# A nanobody against a nuclear transport factor 2 family protein

The target is a nuclear transport factor 2 family protein from Micromonospora.

Target sequence: MTTENKNIVQRALAGLIETGDVDTVAAFLSDDFLHHRSDSTTSTKVEWLAAVQAALGPTAGMQVEILHLLADTDHVVVHSRRRLPEAGPEIVVVDVLRIADGLISEVWEIIEPVAQAAANRAWWEPDQQSKTETRVRW

Starting nanobody, numbered sequentially along the chain: EVQLVESGGGLVQPGGSLTLSCAASGFTFSIYVMAWYRQAPGKKRELVAYIYPSGSTKYMKSVKGRFTISRDNAKNSVYLQMNSLRAEDTAVYYCAAHLLDPFLAYWGQGTLVTVSS

Co-folded model of the target and the binder:
């Protein structure tokens, strides 16, 4: 089950990267698939597949290095680095994927461009901004 | 709020030239791959050209040698110089911004280019 869910995600990613064929990844998605971005926007299956199709040219030859692949009963987490082969920009990506009935039903994607990572230091540096009180819950 | 605003479309005769512009705001323009797409009535949207943050460019076969894409990171703008225009270049032209994630892009509203005698 955990191994099966990892294999589903790996085949979906590998199929897209190796073939550049959006129909390959579409076969792994449920009809009610949703893709979430960190700004709270969402895309339906049709919208997301259209975005992938449009991006295939500009991202051709993108290299993906999987750093961690983790799973529980119904979720998979992929922690990866992506880069273009010609000294282009590099990003770190975390994808959290929900698996239902052997299909990817939902994805939450977090992207951090490596060139802009220093902008996150304000969270860790005292006196960077007005005091912000953060309440931690677990 | 992300915005991509295209301008410079219009009516032009075959063999003529136009320059399209796209002004970007609301995101860090300098790290995106910028692209122009076009869609003729009743046709699928197709990639025309794209330009990496480094300034490297790629063109689809049908426009290579006639169109030139360029960017100005200081002005958050991307341009498409279209020369030797043909009737088959008639379309709505869209500016797009791609991060290095094939699942993410921003889109403009489009500008119409009509090539007709």
């Amino acid at each position: 089950m955990t191994t099966e869910n990892k294999n589903i995600v790996q085949r979906a990613l590998a199929g897209l990267i190796e073939t550049g064929d959006v129909d390959t990844v579409a076969a792994f998605l449920s009809d009610d698939f949703l893709h979430h971005r960190s700004d709270s926007t969402t895309s339906t299956k049709v919208e997301w597949l259209a975005a992938v199709q449009a991006a295939l040219g500009p991202t051709a030859g993108m290299q993906v290095e999987i750093l961690h692949l983790l799973a529980d009963t119904d979720h998979v987490v992929v922690h990866s680095r992506r880069r273009l082969p010609e000294a282009g920009p590099e990003i770190v990506v975390v994808d959290v994927l929900r698996i239902a009935d052997g299909l990817i039903s939902e994805v939450w994607e977090i992207i951090e461009p490596v060139a802009q990572a220093a902008a996150n230091r304000a969270w860790w540096e005292p006196d960077q901004q007005s005091k912000t009180e953060t309440r931690v819950r677990w | 709020e992300v915005q991509l605003v295209e301008s410079g479309g219009g009516l032009v005769q075959p063999g003529g030239s136009l320059t399209l512009s796209c002004a970007a705001s609301g995101f860090t323009f300098s790290i995106y791959v910028m692209a122009w797409y076009r869609q003729a009535p009743g046709k699928k949207r197709e990639l025309v050209a794209y330009i990496y943050p480094s300034g490297s460019t790629k063109y689809m076969k049908s426009v290579k040698g006639r169109f030139t894409i360029s960017r100005d990171n200081a002005k958050n703008s991307v341009y498409l110089q279209m020369n030797s225009l043909r009737a088959e270049d008639t379309a709505v032209y869209y500016c797009a911004a791609h991060l290095l994630d094939p699942f993410l892009a921003y889109w403009g509203q489009g500008t119409l280019v009509t090539v007709s005698s």

None of these binders has been made or tested; all structures and outcomes are computed predictions.

## CDR2 and the CDR3 contact at position 100

Carrying Tyr52Leu, Pro53Tyr and Leu100Lys, the binder is predicted to bind less readily than the starting design, which remains the reference, the best design so far. Originally, Tyr52 rests on target Leu84, Pro53 on target Pro89, and Leu100 on both, as well as Glu90 and Ile91. The variant cannot be placed reliably, so its contacts are unknown. A lysine charge may suit this largely nonpolar patch poorly, but any of the edits could be responsible.

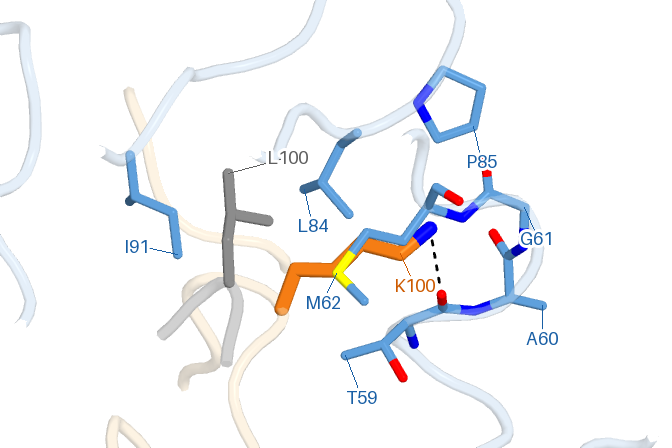
Leu100Lys, with the old side chain in gray, the new one in orange, and target residues including Met62, Leu84 and Ile91 in blue. Throughout, dashed lines are the polar contacts of just the one model drawn; the description keeps to bonds found in a majority of the models.

The binder is next modified through Leu100Val alone, and its predicted affinity rises. Valine keeps the leucine's partners and adds target Met62, Arg82 and Arg83, while binder Phe103 reaches target Glu109. The shorter, branched side chain may let the loop settle closer. This variant becomes the reference.

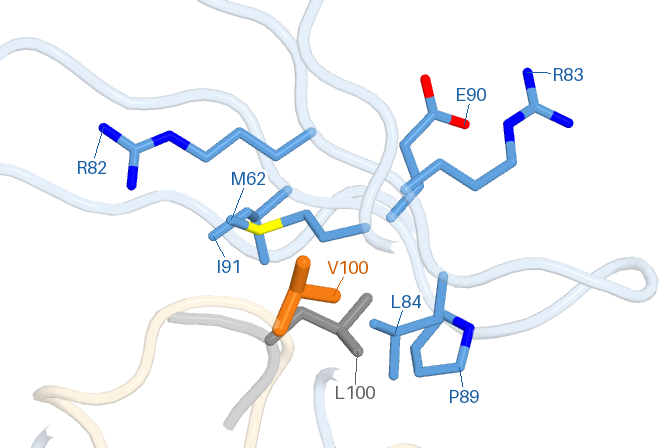
Leu100Val among target Met62, Arg82, Leu84 and Ile91.

Together, Tyr52Arg, Ser56Lys and Ala105Ser are a predicted improvement. Arg52 still lies against target Leu84, but also donates hydrogen bonds to the backbone of Pro58 and Ala60 and forms a salt bridge with Glu86. Lys56 gives up the serine's hydrogen bond to target Glu86, and Ser105 only grazes target Arg37, Ala51 and Ala55. Arginine's reach and charge offer the likeliest explanation, although it is not tested alone. All three edits enter the reference.

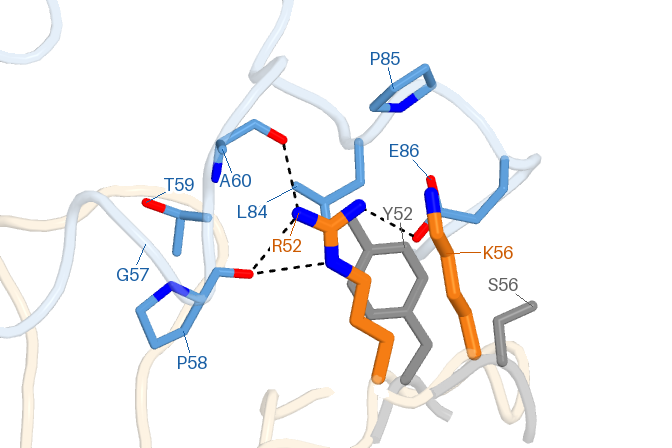
Tyr52Arg and Ser56Lys beside target Pro58, Ala60, Leu84 and Glu86.

It would seem that Tyr50Phe, Ser54Asn and Tyr106Val leave modelled affinity lower. Phe50 preserves the contacts with target Gly57 and Pro58, and Val106 loses only a faint touch on target Arg37. Asn54 forms a hydrogen bond to target Glu86, where serine merely made contact, while binder Arg52 loses its salt bridge there. Competition for the glutamate may be the cost, and the reference stands.

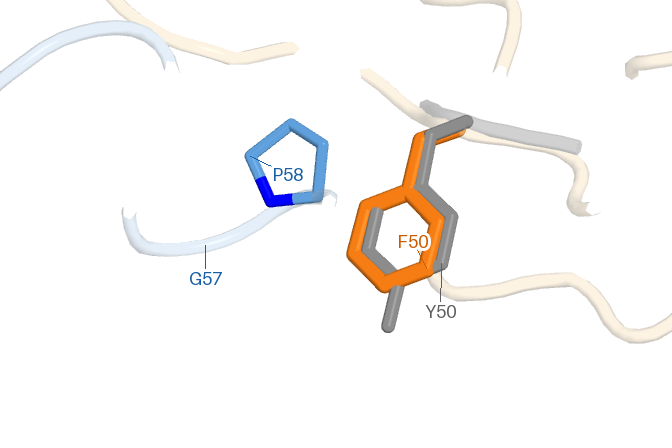
Tyr50Phe next to target Gly57 and Pro58.

## The CDR3 tip and the CDR1 edge

Set against the reference, the variant with Lys56Ser, Pro102Tyr and Phe103Tyr is predicted to bind about the same. Ser56 recovers its hydrogen bond to target Glu86. Where proline meets only target Met62, Tyr102 extends to nonpolar residues including Leu16, Ile17 and Val52, and Tyr103 shifts to hydrogen-bond with target Ser43. However, binder Asp101 loses its salt bridge to target Arg82. Gains and losses may cancel, and the edits are not kept.

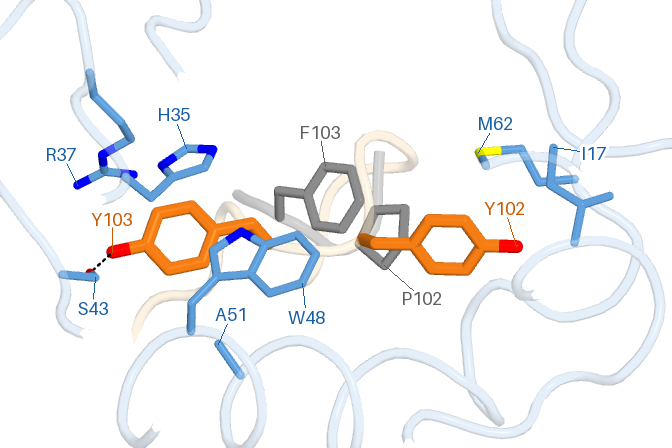
Pro102Tyr and Phe103Tyr with target Ile17, Ser43, Trp48 and Met62.

With Ile31Phe and Val100Phe, the binder is expected to bind as before. Phe31 adds target Ile91 and Ala115 to the isoleucine's Pro89 and Pro113, and Phe100 spreads onto target Pro89 and Glu90. Binder Lys56 also pairs with target Glu86. The contacts do not explain why this broader footprint brings no benefit, and the reference is unchanged.

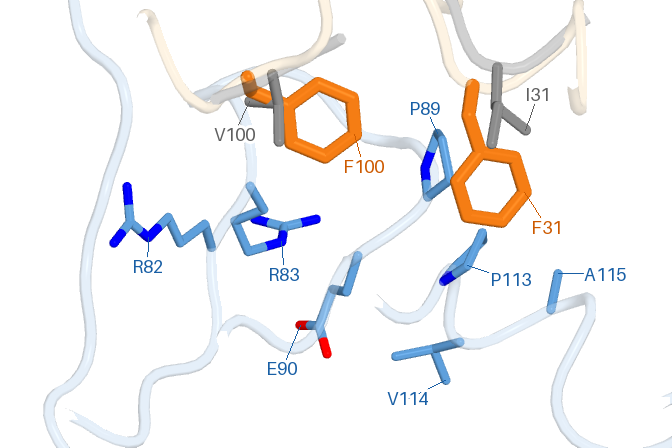
Val100Phe and Ile31Phe near target Arg82, Pro89, Pro113 and Ala115.

## Around target Pro58 and Arg37

Tyr50Met is the sole modification in the next round, and predicted affinity falls sharply. Tyr50 lies against target Gly57 and Pro58, whereas the variant has no dependable bound arrangement and is dropped. Aromatic rings stack well on proline, and phenylalanine held these contacts earlier, so a flexible methionine probably lacks the flat face this spot favors.

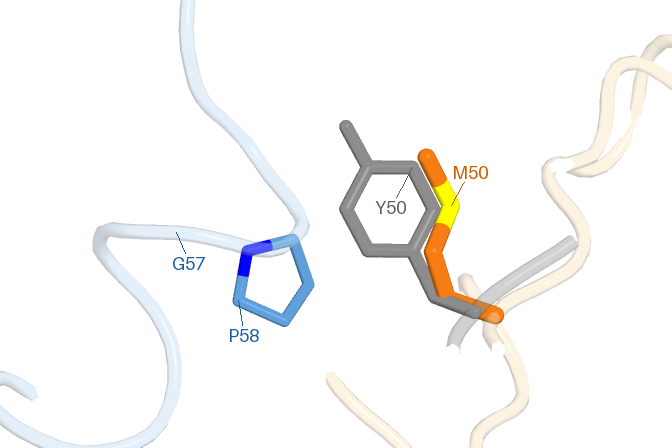
Tyr50Met beside target Gly57 and Pro58.

The combination of Ile31Leu, Lys56Asn and Leu104Gln is likely a wash for computed binding. Leu31 retains target Pro89 and Pro113, and Asn56, like the lysine, only brushes target Glu86. Gln104 stays on target Ile111 and turns a contact with Arg37 into a hydrogen bond, joined by another from the backbone of binder Ser105. Such bonds may only repay the cost of displacing water. The reference stays.

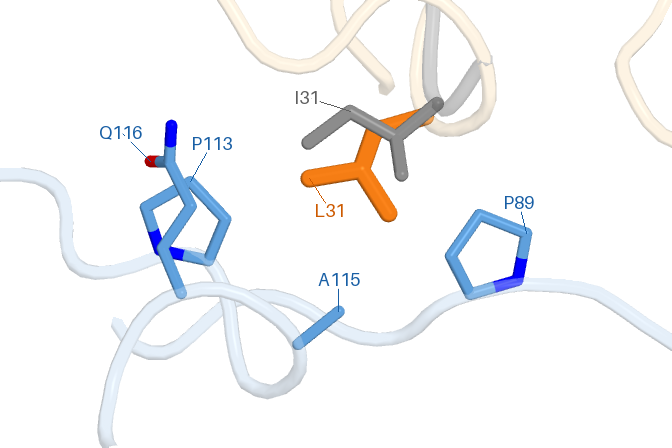
Ile31Leu with target Pro89, Pro113, Ala115 and Gln116.

It appears that Val33Tyr, Tyr50Phe and Ser105Gly leave predicted affinity far lower. In the reference, Val33 and Tyr50 both meet target Pro58, while Ser105 has only glancing contacts. No trustworthy complex emerges for the variant, which is set aside. Tyr33 might crowd the proline and Gly105 might loosen CDR3; Phe50, now present in two unfavorable variants, may also contribute.

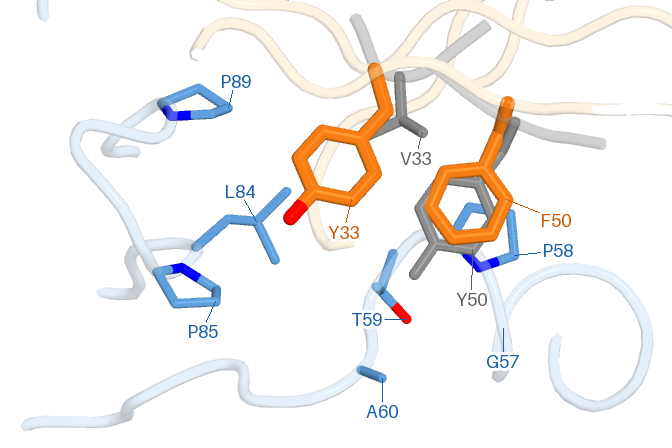
Val33Tyr and Tyr50Phe near target Gly57, Pro58 and Leu84.

## The body of CDR3

Compared with the reference, the Val100Phe and Pro102Phe variant is predicted to bind tighter. Phe100 adds target Thr59, Pro89 and Glu90, and Phe102 reaches beyond target Met62 to Leu13, Leu16 and Ile17, a nonpolar helix face well suited to a phenyl ring. Binder Lys56 gains a salt bridge with target Glu86, while binder Asp101 trades its salt bridge with target Arg82 for a backbone hydrogen bond. Since Phe100 brought no net gain alongside Phe31, Phe102 or the pairing probably matters. Both edits join the reference.

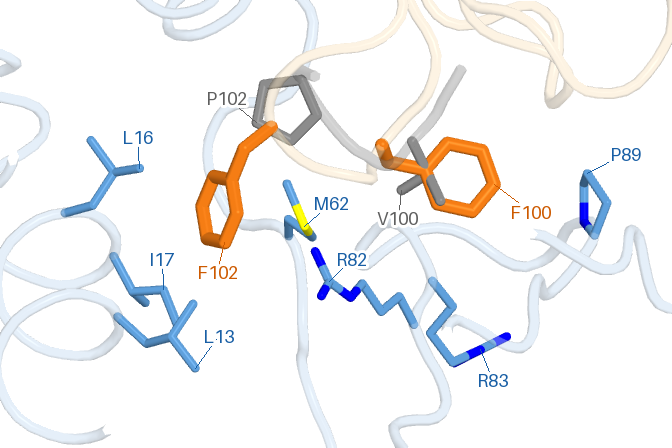
Val100Phe and Pro102Phe among target Leu13, Leu16, Ile17, Met62 and Pro89.

When the binder is altered through His98Trp, its computed affinity drops steeply. Tryptophan retains target Ala54, Ala55 and Pro58 and adds Ala51, and binder Asp101 regains its salt bridge. Yet binder Lys56 parts from target Glu86, and binder Leu99 from target Ile111. The bulkier ring may wedge against the helix and displace neighboring loops, so His98 is retained.

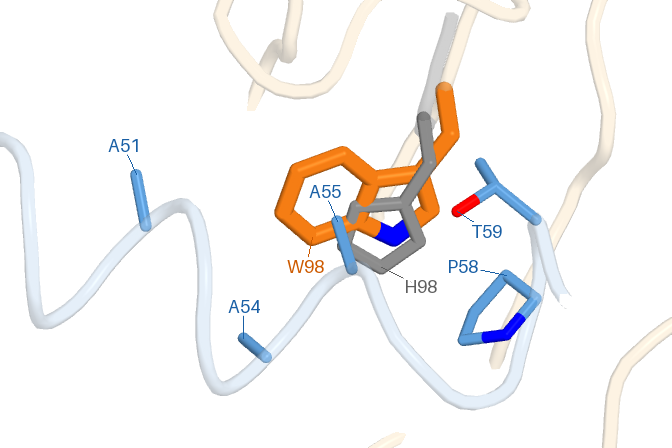
His98Trp against target Ala51, Ala54, Ala55 and Pro58.

Asp101Phe, Phe102Tyr and Phe103Tyr amount to a large predicted setback. The loop changes partners: Phe101 leaves the aspartate's place by target Arg82, Glu109 and Ile111 for the patch around Leu16, Ile17 and Met62. Tyr102 moves from that patch to target His35 and Glu109, and Tyr103 loses target Trp48. Aspartate may help keep the neighboring rings in register, though these combined edits cannot establish that. None is kept.

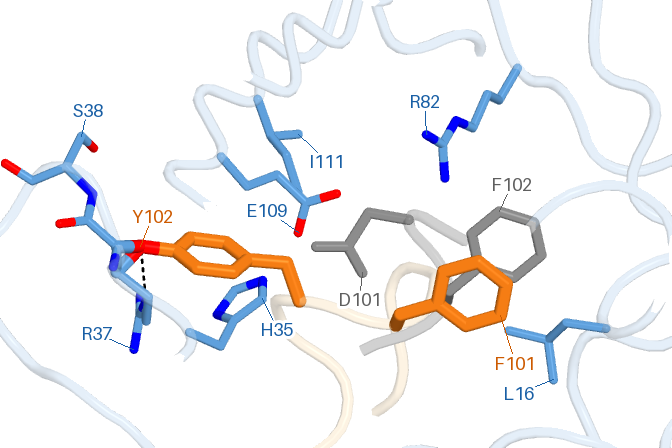
Phe102Tyr and Asp101Phe, with the old binder laid onto the new pose, near target Leu16, His35, Arg82 and Glu109.

## The target's Glu86 loop and the interface rim

Bearing Ile31Phe, Arg52Tyr and Leu104Glu, the binder is predicted to bind far less readily, and its position on the target is uncertain. Tyrosine cannot reproduce the arginine's salt bridge to target Glu86 or its paired backbone bonds. Glu104 replaces a contact with target Arg37 by a potential charge partner, evidently without rescuing the design. Phe31 appeared in a neutral round, so suspicion falls on the other edits. The reference holds.

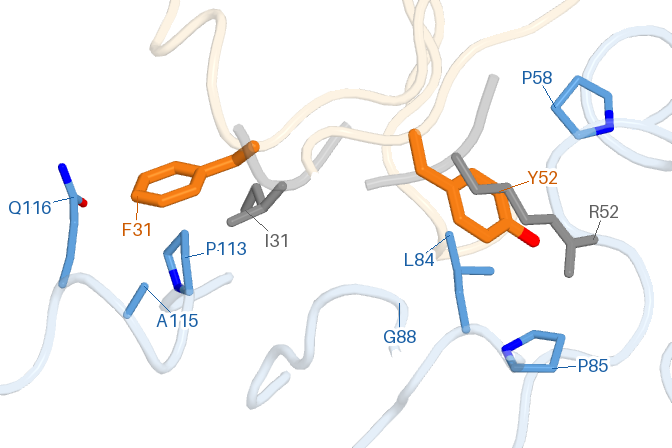
Arg52Tyr and Ile31Phe with target Pro58, Leu84, Pro113 and Gln116.

It would seem that Arg52Tyr with Phe100Val leaves expected affinity much lower. The edits remove the arginine's polar network and the ring lying between target Met62 and Ile91, and no reliable placement results. Both restored residues coexisted in the second round's improved design, so their value apparently depends on the surrounding sequence. The variant is discarded.

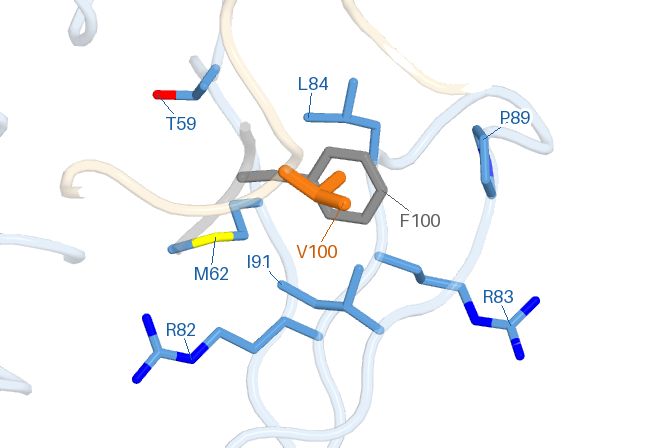
Phe100Val amid target Thr59, Met62, Leu84 and Ile91.

Weighed against the reference, the Pro53Asn and Leu104Ile variant is predicted to bind more weakly. Asn53 still meets target Pro89, and Ile104 keeps target Arg37 while adding Ile111, so the contacts do not account for the decline. Losing proline's rigidity in CDR2 is one possible cause. Neither edit is adopted.

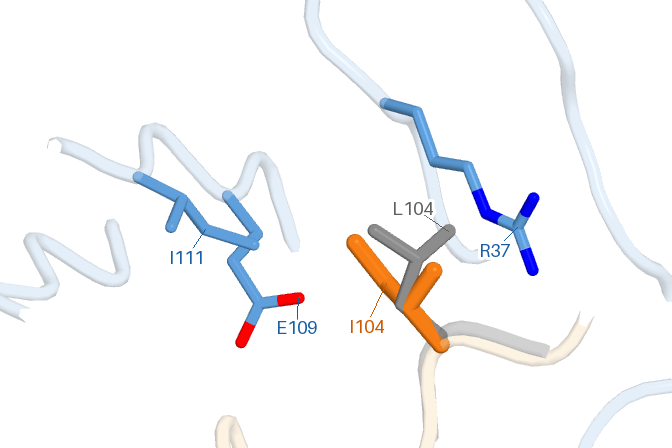
Leu104Ile beside target Arg37, Glu109 and Ile111.

## The interface as a whole

The best design carries Tyr52Arg, Ser56Lys, Leu100Phe, Pro102Phe and Ala105Ser. It is predicted to bind far better than the starting nanobody, with a confidently modelled interface.

Its sequence: EVQLVESGGGLVQPGGSLTLSCAASGFTFSIYVMAWYRQAPGKKRELVAYIRPSGKTKYMKSVKGRFTISRDNAKNSVYLQMNSLRAEDTAVYYCAAHLFDFFLSYWGQGTLVTVSS

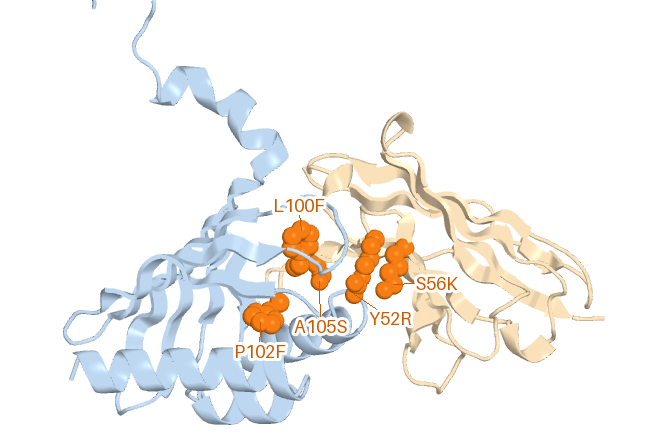
The whole complex, with the target pale blue, the binder pale orange and side chains that differ from the start as orange spheres.

The predictions favor nonpolar anchors in CDR3: Phe100 between target Met62, Leu84 and Ile91, Phe102 against target Leu13, Leu16 and Ile17, and Phe103 beside target Trp48, with a polar Asp101 among them. In CDR2, they favor Arg52, which joins target Glu86 to the backbone of Pro58 and Ala60. Around target Pro58, the preferred binder residues are an aromatic Tyr50, a compact Val33 and a moderately sized His98.

The clearest changes to avoid are methionine at binder position 50 and tryptophan at 98. Combined edits also caution against a charge at 100, an aromatic at 101, and the loss of Arg52 or Pro53. Binder positions 31 and 56 seem more tolerant. Extra contacts alone are a poor guide, since several variants gain them without any rise in predicted affinity.